The target is a MazG nucleotide pyrophosphohydrolase domain-containing protein from Clostridiaceae. Its site is mostly helical, with adjoining loops, and mixes charged and hydrophobic side chains.

Target sequence: MGIKDLVKDAHNNAKNHGFWEDWERIEQLENMAINISKDGEKQVKIDKCNAIATRLMLIVSEVSEALEGIRKDNIDNFKEELADIVIRVADLAGGLDINLEKQIKNKMDKNKYRPYKHGKTF

Starting binder, a nanobody: DVQLVESGGGLVQPGGSLRLSCAASGRTSSIYKMGWFRQAPGKEREFIGAIKWRSGYTYYALSEKGRFTISRDNSKNTLYLQMNSLRPEDTAVYYCAAAVNILKTDRFWAYWGQGTLVTVSS

Predicted structure:
Amino acid sequence: MGIKDLVKDAHNNAKNHGFWEDWERIEQLENMAINISKDGEKQVKIDKCNAIATRLMLIVSEVSEALEGIRKDNIDNFKEELADIVIRVADLAGGLDINLEKQIKNKMDKNKYRPYKHGKTF
Amino acid sequence: DVQLVESGGGLVQPGGSLRLSCAASGRTSSIYKMGWFRQAPGKEREFIGAIKWRSGYTYYALSEKGRFTISRDNSKNTLYLQMNSLRPEDTAVYYCAAAVNILKTDRFWAYWGQGTLVTVSS
Repeated sequence: MGIKDLVKDAHNNAKNHGFWEDWERIEQLENMAINISKDGEKQVKIDKCNAIATRLMLIVSEVSEALEGIRKDNIDNFKEELADIVIRVADLAGGLDINLEKQIKNKMDKNKYRPYKHGKTF
Repeated sequence: DVQLVESGGGLVQPGGSLRLSCAASGRTSSIYKMGWFRQAPGKEREFIGAIKWRSGYTYYALSEKGRFTISRDNSKNTLYLQMNSLRPEDTAVYYCAAAVNILKTDRFWAYWGQGTLVTVSS
């Protein structure tokens, strides 16, 4: 499975199960807004930022579960949580219409030439 | 910058069909979604529908009842509007628009074409 397919499949599954209805409602209002007040524009941006922040926190939740897997010596759970982290990142990228594959390739290319330890101890 | 050019407008009889095109050029990789609007003489510009550029997901104005279909061809950077069962009330200048920033606060639709006139004669 390639990264483009993962992003598409993860997001389609989340969307089909209703996890993007908040976002779709916001975008419907945005699409129709030709004459909207400055306060209304600000509220749409706040709502979008909150929707993104919520999904970021759900990714952090999976990271926390992965940590607990290691702390409890439950390697099978740790492996599952790693998968959940990747699936949630892919879903978020799909929902925001991000070309995640391109972003990863660009970043990996930049990383080939980075200084030792990014100039840091860790 | 993105430049948008509509084409395909003209004179059509009631009940007829017409397909509009909107060719995008310039920094097209930044396009997040594209949409169709229209403005009849003496009326405010109104939203018809939009499409998310990567996914192809479409939104239609709540008042639309299935006579219009939005599609795109990513290889040609072209947006389409298929209009069927045309009525004299559909006479308007039709505009395509593009959004390039998911969190833009100063305007949701950043780039606009010059418009193409559709006349439905009674």

Numbering runs sequentially along each chain, not by an antibody scheme. Every complex here is a computed model, and every outcome a prediction.

## Step 1: Position 103

Q: Binder Leu103, in CDR3, rests against target Lys48 and Cys49. What does L103D do?

A: It is predicted to destabilize the complex severely, and no reliable pose emerges. Despite the nearby lysine, this spot probably needs hydrophobic packing.

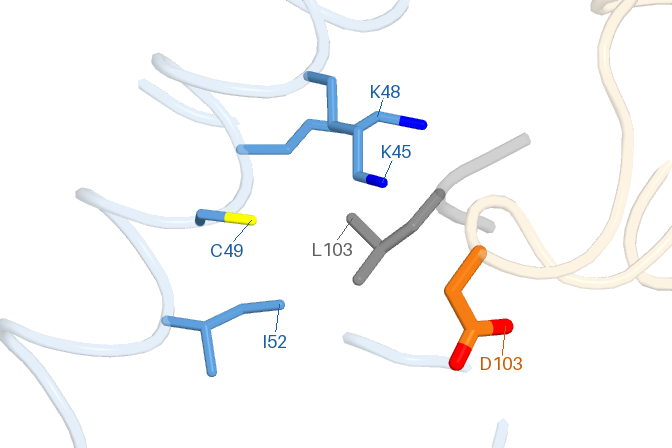
L103D overlaid on the parent's pose, with the old side chain gray, the new orange, and target Lys45, Lys48, Cys49 and Ile52 blue. Each close-up shows one of several predicted models, with close polar atoms joined by dashes; the text follows the consensus of the predictions, so the two can differ.

## Step 2: Positions 59, 105 and 106

Q: Binder Tyr59 hydrogen-bonds to target Glu27, Thr105 meets target Lys45, and Asp106 grazes target Glu41. How do Y59N, T105D and D106M fare?

A: The variant scores level with the parent sequence and is not kept. The new residues make little contact, suggesting the old contacts are dispensable.

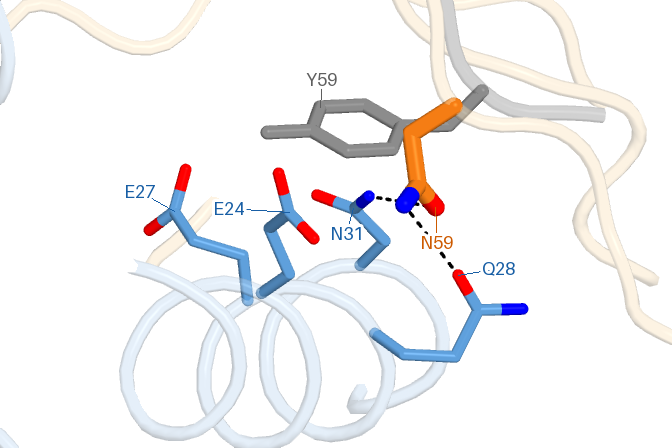
Y59N near target Glu27, Gln28 and Asn31.

## Step 3: Positions 33, 52 and 108

Q: Binder Lys33 and Lys52 form salt bridges with target Glu30 and Glu27, while binder Phe108 nestles among target Glu30, Ala33, Ile36, Glu41 and Val44. What follows from K33E, K52L and F108Y?

A: The variant scores far below the parent sequence and cannot be placed confidently. Lost charge pairing is a plausible cause, though no mutation is isolated.

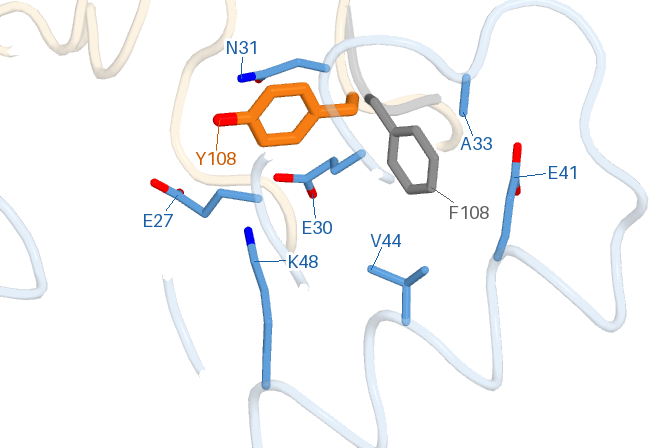
F108Y overlaid on the parent's pose, near target Glu30, Ala33 and Glu41.

## Step 4: Position 104

Q: Binder Lys104 has no lasting target contact. Does K104G matter?

A: It is predicted to stabilize the complex greatly and is carried forward. Gly104 only brushes target Lys45, but binder Arg107 now meets target Lys38 and forms a salt bridge with target Glu41. Removing a positive charge near the target's lysines may let CDR3 settle.

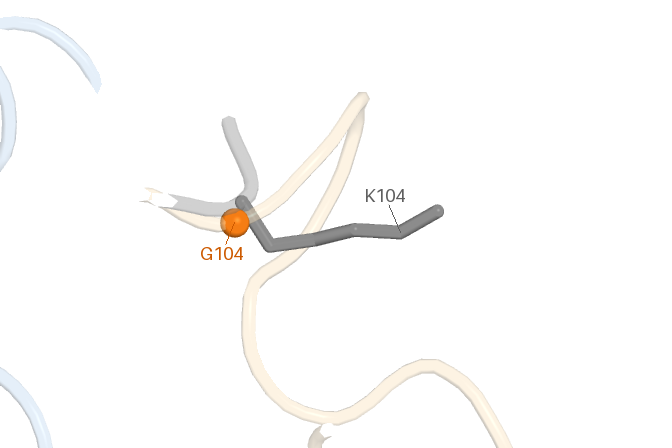
K104G, with no target residue close enough to draw.

## Step 5: Position 108

Q: Binder Phe108 lies against target Glu30, and its backbone hydrogen-bonds to target Glu41. What about F108V?

A: It scores far below the parent sequence. Valine still reaches Glu30, but the backbone bond goes, and binder Arg107 leaves target Lys38. The larger ring probably braces the loop.

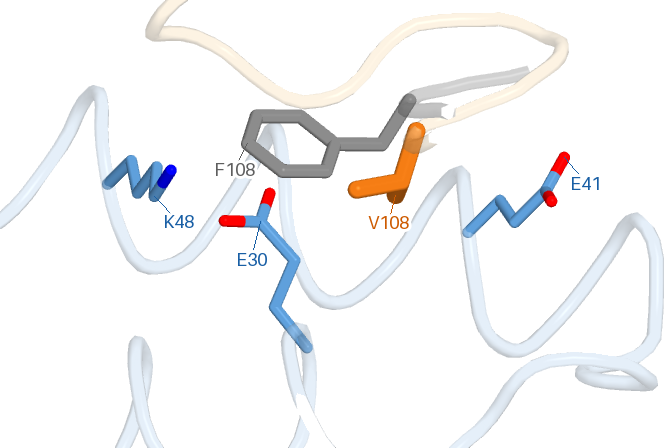
F108V beside target Glu30, Glu41 and Lys48.

## Step 6: Position 103 beside Gly104

Q: Binder Leu103 now contacts target Lys45 and Cys49. How does L103D fare here?

A: Again the prediction is strong destabilization, with no dependable pose. The neighboring glycine apparently cannot offset a charge here.

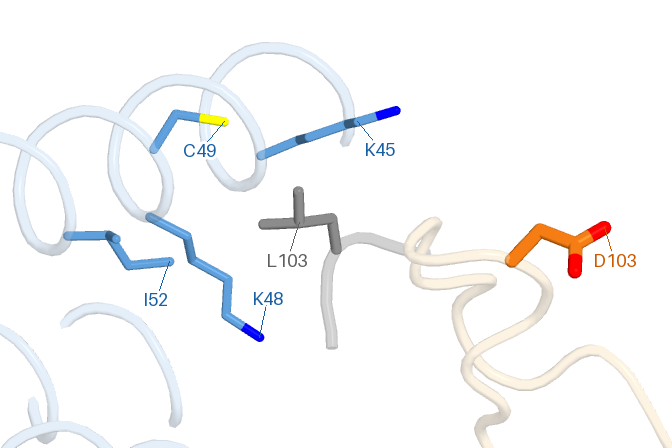
L103D overlaid on the parent's pose, near target Lys45, Lys48 and Cys49.

## Step 7: Positions 32, 52 and 53

Q: Binder Tyr32 hydrogen-bonds to target Glu27, binder Lys52 pairs with the same acid, and Trp53 skims target Asp97. What do Y32V, K52Q and W53S do?

A: Together they score far below the parent sequence, leaving the pose uncertain. Losing both interactions with Glu27 may be responsible.

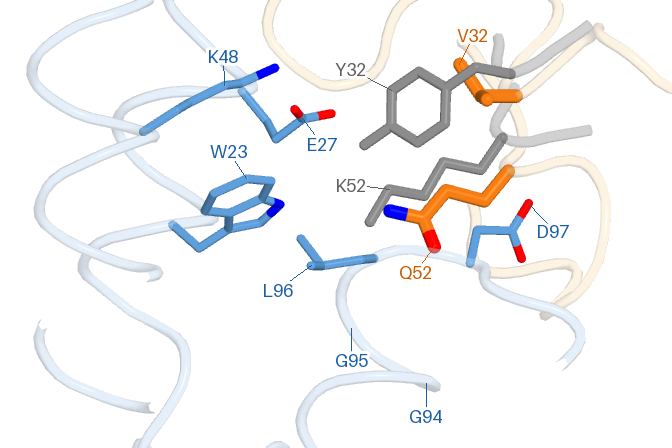
K52Q and Y32V near target Glu27, Gly95 and Asp97.

## Step 8: Positions 102, 104 and 106

Q: Binder Ile102 sits against target Trp23 and Leu96, while binder Gly104 and Asp106 make only glancing contact. What comes of I102F, G104Y and D106T?

A: This variant scores above the parent sequence and replaces it. Phe102 reaches target Ile52, Leu96 and Ile98, while Tyr104 and Thr106 stay peripheral. Fuller hydrophobic packing may help, though the mutations arrive together.

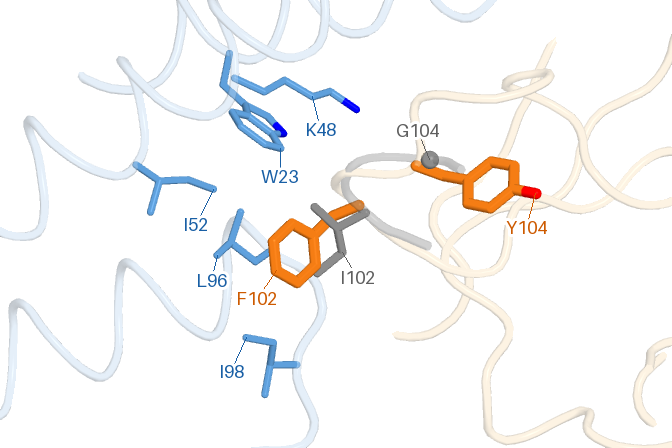
I102F and G104Y, with target Trp23, Ile52, Leu96 and Ile98.

## Step 9: Positions 32, 102 and 105

Q: Binder Tyr32 hydrogen-bonds to target Glu27, Phe102 covers the hydrophobic patch, and Thr105 grazes target Lys45. How do Y32F, F102R and T105D compare?

A: They are predicted to destabilize the complex sharply, and no pose is trustworthy. Arginine's charge on that patch is a likely cost, as is perhaps the missing tyrosine hydroxyl.

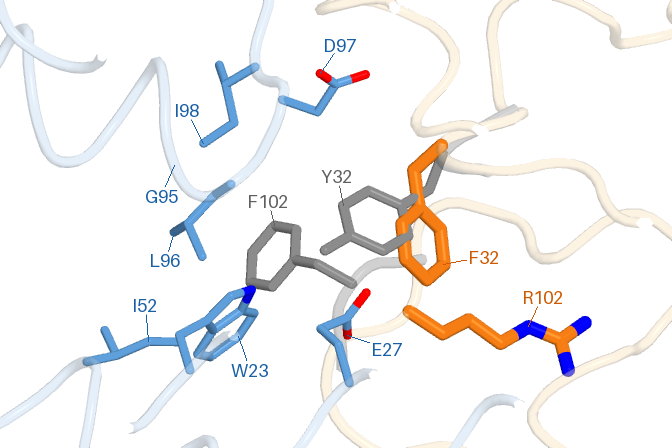
F102R and Y32F overlaid on the parent's pose, near target Trp23, Glu27 and Leu96.

## Step 10: Positions 50, 52 and 54

Q: In the binder's CDR2, Ala50 skims target Asn31, Lys52 hydrogen-bonds to target Gly95's backbone, and Arg54 lies along target Asp97 and Asn99. What about A50G, K52S and R54Y?

A: Predicted stability is about unchanged, so the parent sequence stays. Tyr54 contacts target Ile98 and hydrogen-bonds to Asn99, possibly offsetting what Ser52 loses.

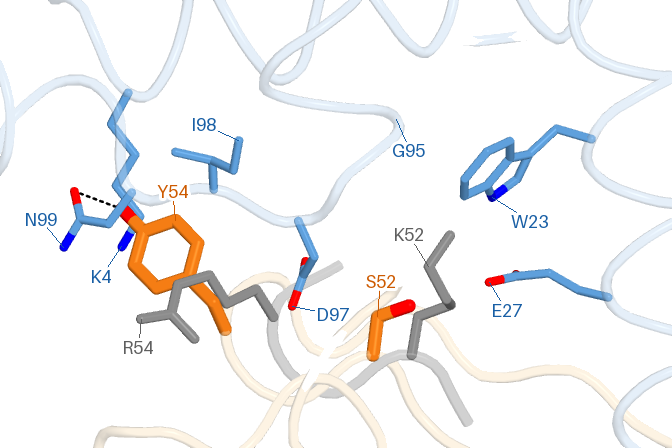
R54Y and K52S near target Asp97, Ile98 and Asn99.

## Step 11: Positions 33, 103 and 108

Q: Binder Lys33 now pairs with target Glu27, Leu103 touches target Lys45, Lys48 and Cys49, and Phe108 meets target Glu30. What do K33Q, L103E and F108Y bring?

A: The variant scores far below the parent sequence, without a credible pose. An acid at 103 echoes L103D, but either other mutation could contribute.

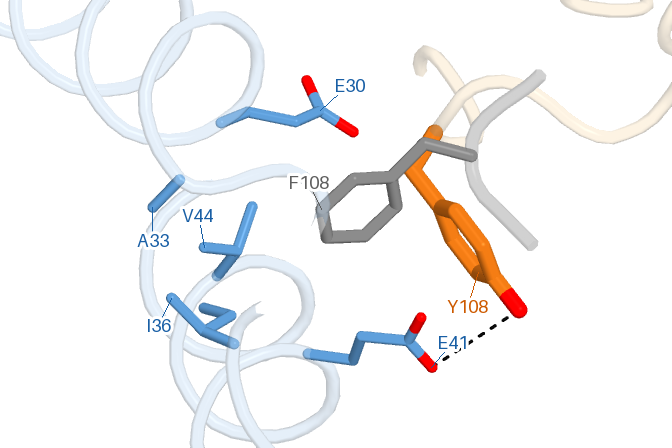
F108Y among target Glu30, Ala33, Ile36, Glu41 and Val44.

## Step 12: Position 106

Q: Binder Thr106 just reaches target Glu41. Does T106D change anything?

A: The two score alike, and threonine stays. Aspartate's contact is equally faint, suggesting that step 8 owes its gain to position 102, 104 or both.

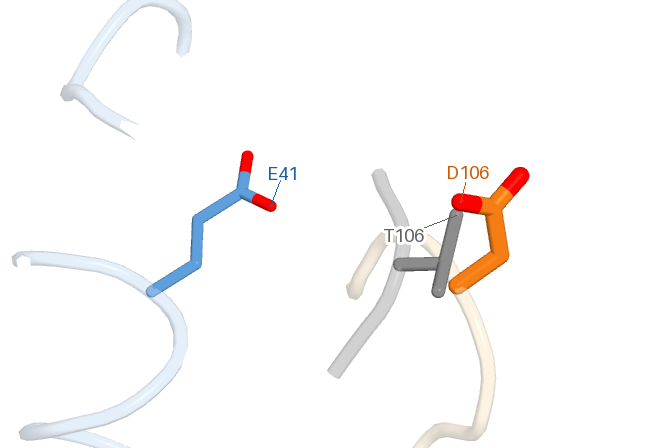
T106D beside target Glu41.

## Step 13: Positions 54, 102 and 108

Q: Binder Arg54 contacts target Asp97 and Asn99, Phe102 the hydrophobic patch, and Phe108 target Glu30. Where do R54N, F102I and F108P land?

A: They score below the parent sequence. Asn54 keeps arginine's contacts, Ile102 returns to target Trp23, and Pro108 touches target Glu30 and Glu41. These contacts do not clearly explain the drop.

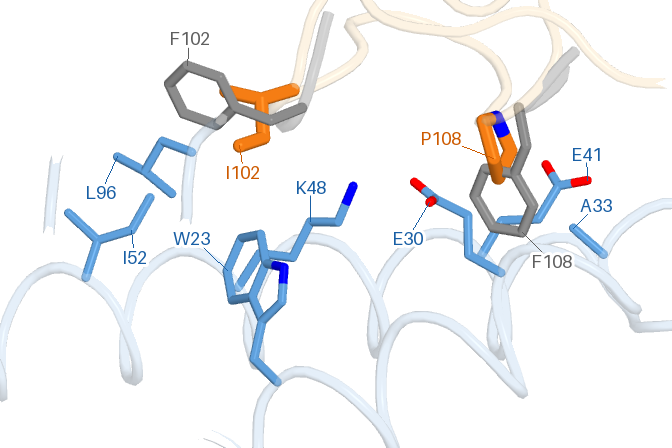
F102I and F108P near target Trp23, Glu30, Glu41 and Leu96.

## Step 14: Positions 54, 59 and 103

Q: Binder Arg54's backbone hydrogen-bonds to target Asp97, Tyr59 leans on target Glu27, and Leu103 on target Lys45, Lys48 and Cys49. What follows from R54P, Y59D and L103M?

A: A large destabilization is predicted. Asp59 hydrogen-bonds to target Asn31 and Met103 retains most packing, but binder Pro54 and Ser55 lack the backbone bonds to Asp97. Proline, with no amide hydrogen, may disrupt this loop, though it is not tested alone.

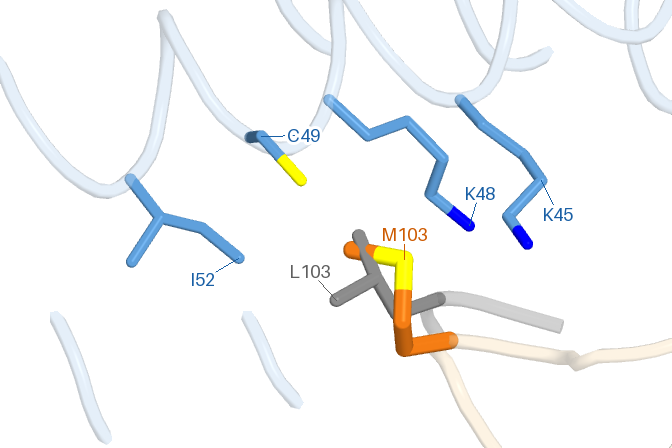
L103M beside target Lys45, Lys48 and Cys49.

## Step 15: Positions 54, 102 and 104

Q: Binder Arg54 adjoins target Asp97 and Asn99, Phe102 covers target Ile52, Leu96 and Ile98, and Tyr104 grazes target Glu30. How do R54F, F102I and Y104G fare?

A: They are predicted to stabilize the complex and are kept. Phe54 retains the backbone bond to Asp97 and adds contact with Ile98, while Ile102 meets target Trp23, Leu96 and Ile98. Only R54F and the seemingly neutral D106T separate this variant from step 4's, so the new ring probably helps.

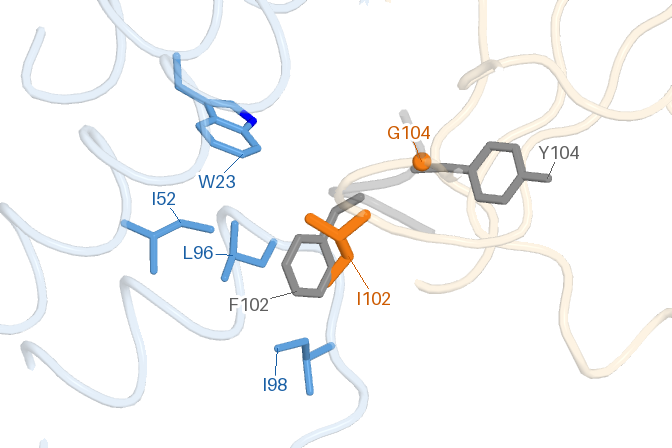
F102I and Y104G, with target Trp23, Ile52, Leu96 and Ile98.

## What the predictions favor

The best variant is that of step 15, which carries R54F, K104G and D106T and scores far above the start.

Its sequence: DVQLVESGGGLVQPGGSLRLSCAASGRTSSIYKMGWFRQAPGKEREFIGAIKWFSGYTYYALSEKGRFTISRDNSKNTLYLQMNSLRPEDTAVYYCAAAVNILGTTRFWAYWGQGTLVTVSS

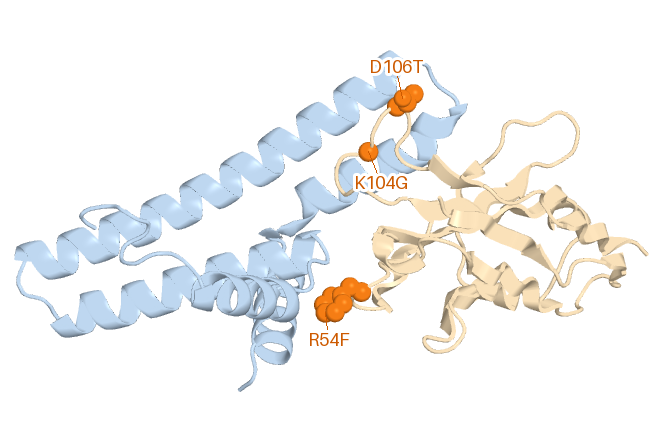
The final complex, with the target pale blue, the binder pale orange, and side chains that differ from the start as orange spheres.

In the binder's CDR3, the predictions favor hydrophobic side chains: isoleucine or phenylalanine at 102 against target Leu96 and Ile98, leucine at 103 by target Cys49, and phenylalanine at 108 over target Glu30. Glycine is preferred to lysine at 104, while 106 accepts threonine or aspartate.

Elsewhere they favor binder lysines at 33 and, less strictly, 52 facing the target's Glu27 and Glu30, and probably an aromatic ring at 54 with its backbone free to bond to target Asp97. They argue against aspartate at 103 and valine at 108 and, from combined mutations only, against glutamate at 103, arginine at 102, proline at 54 and replacing binder Tyr32 or Lys33.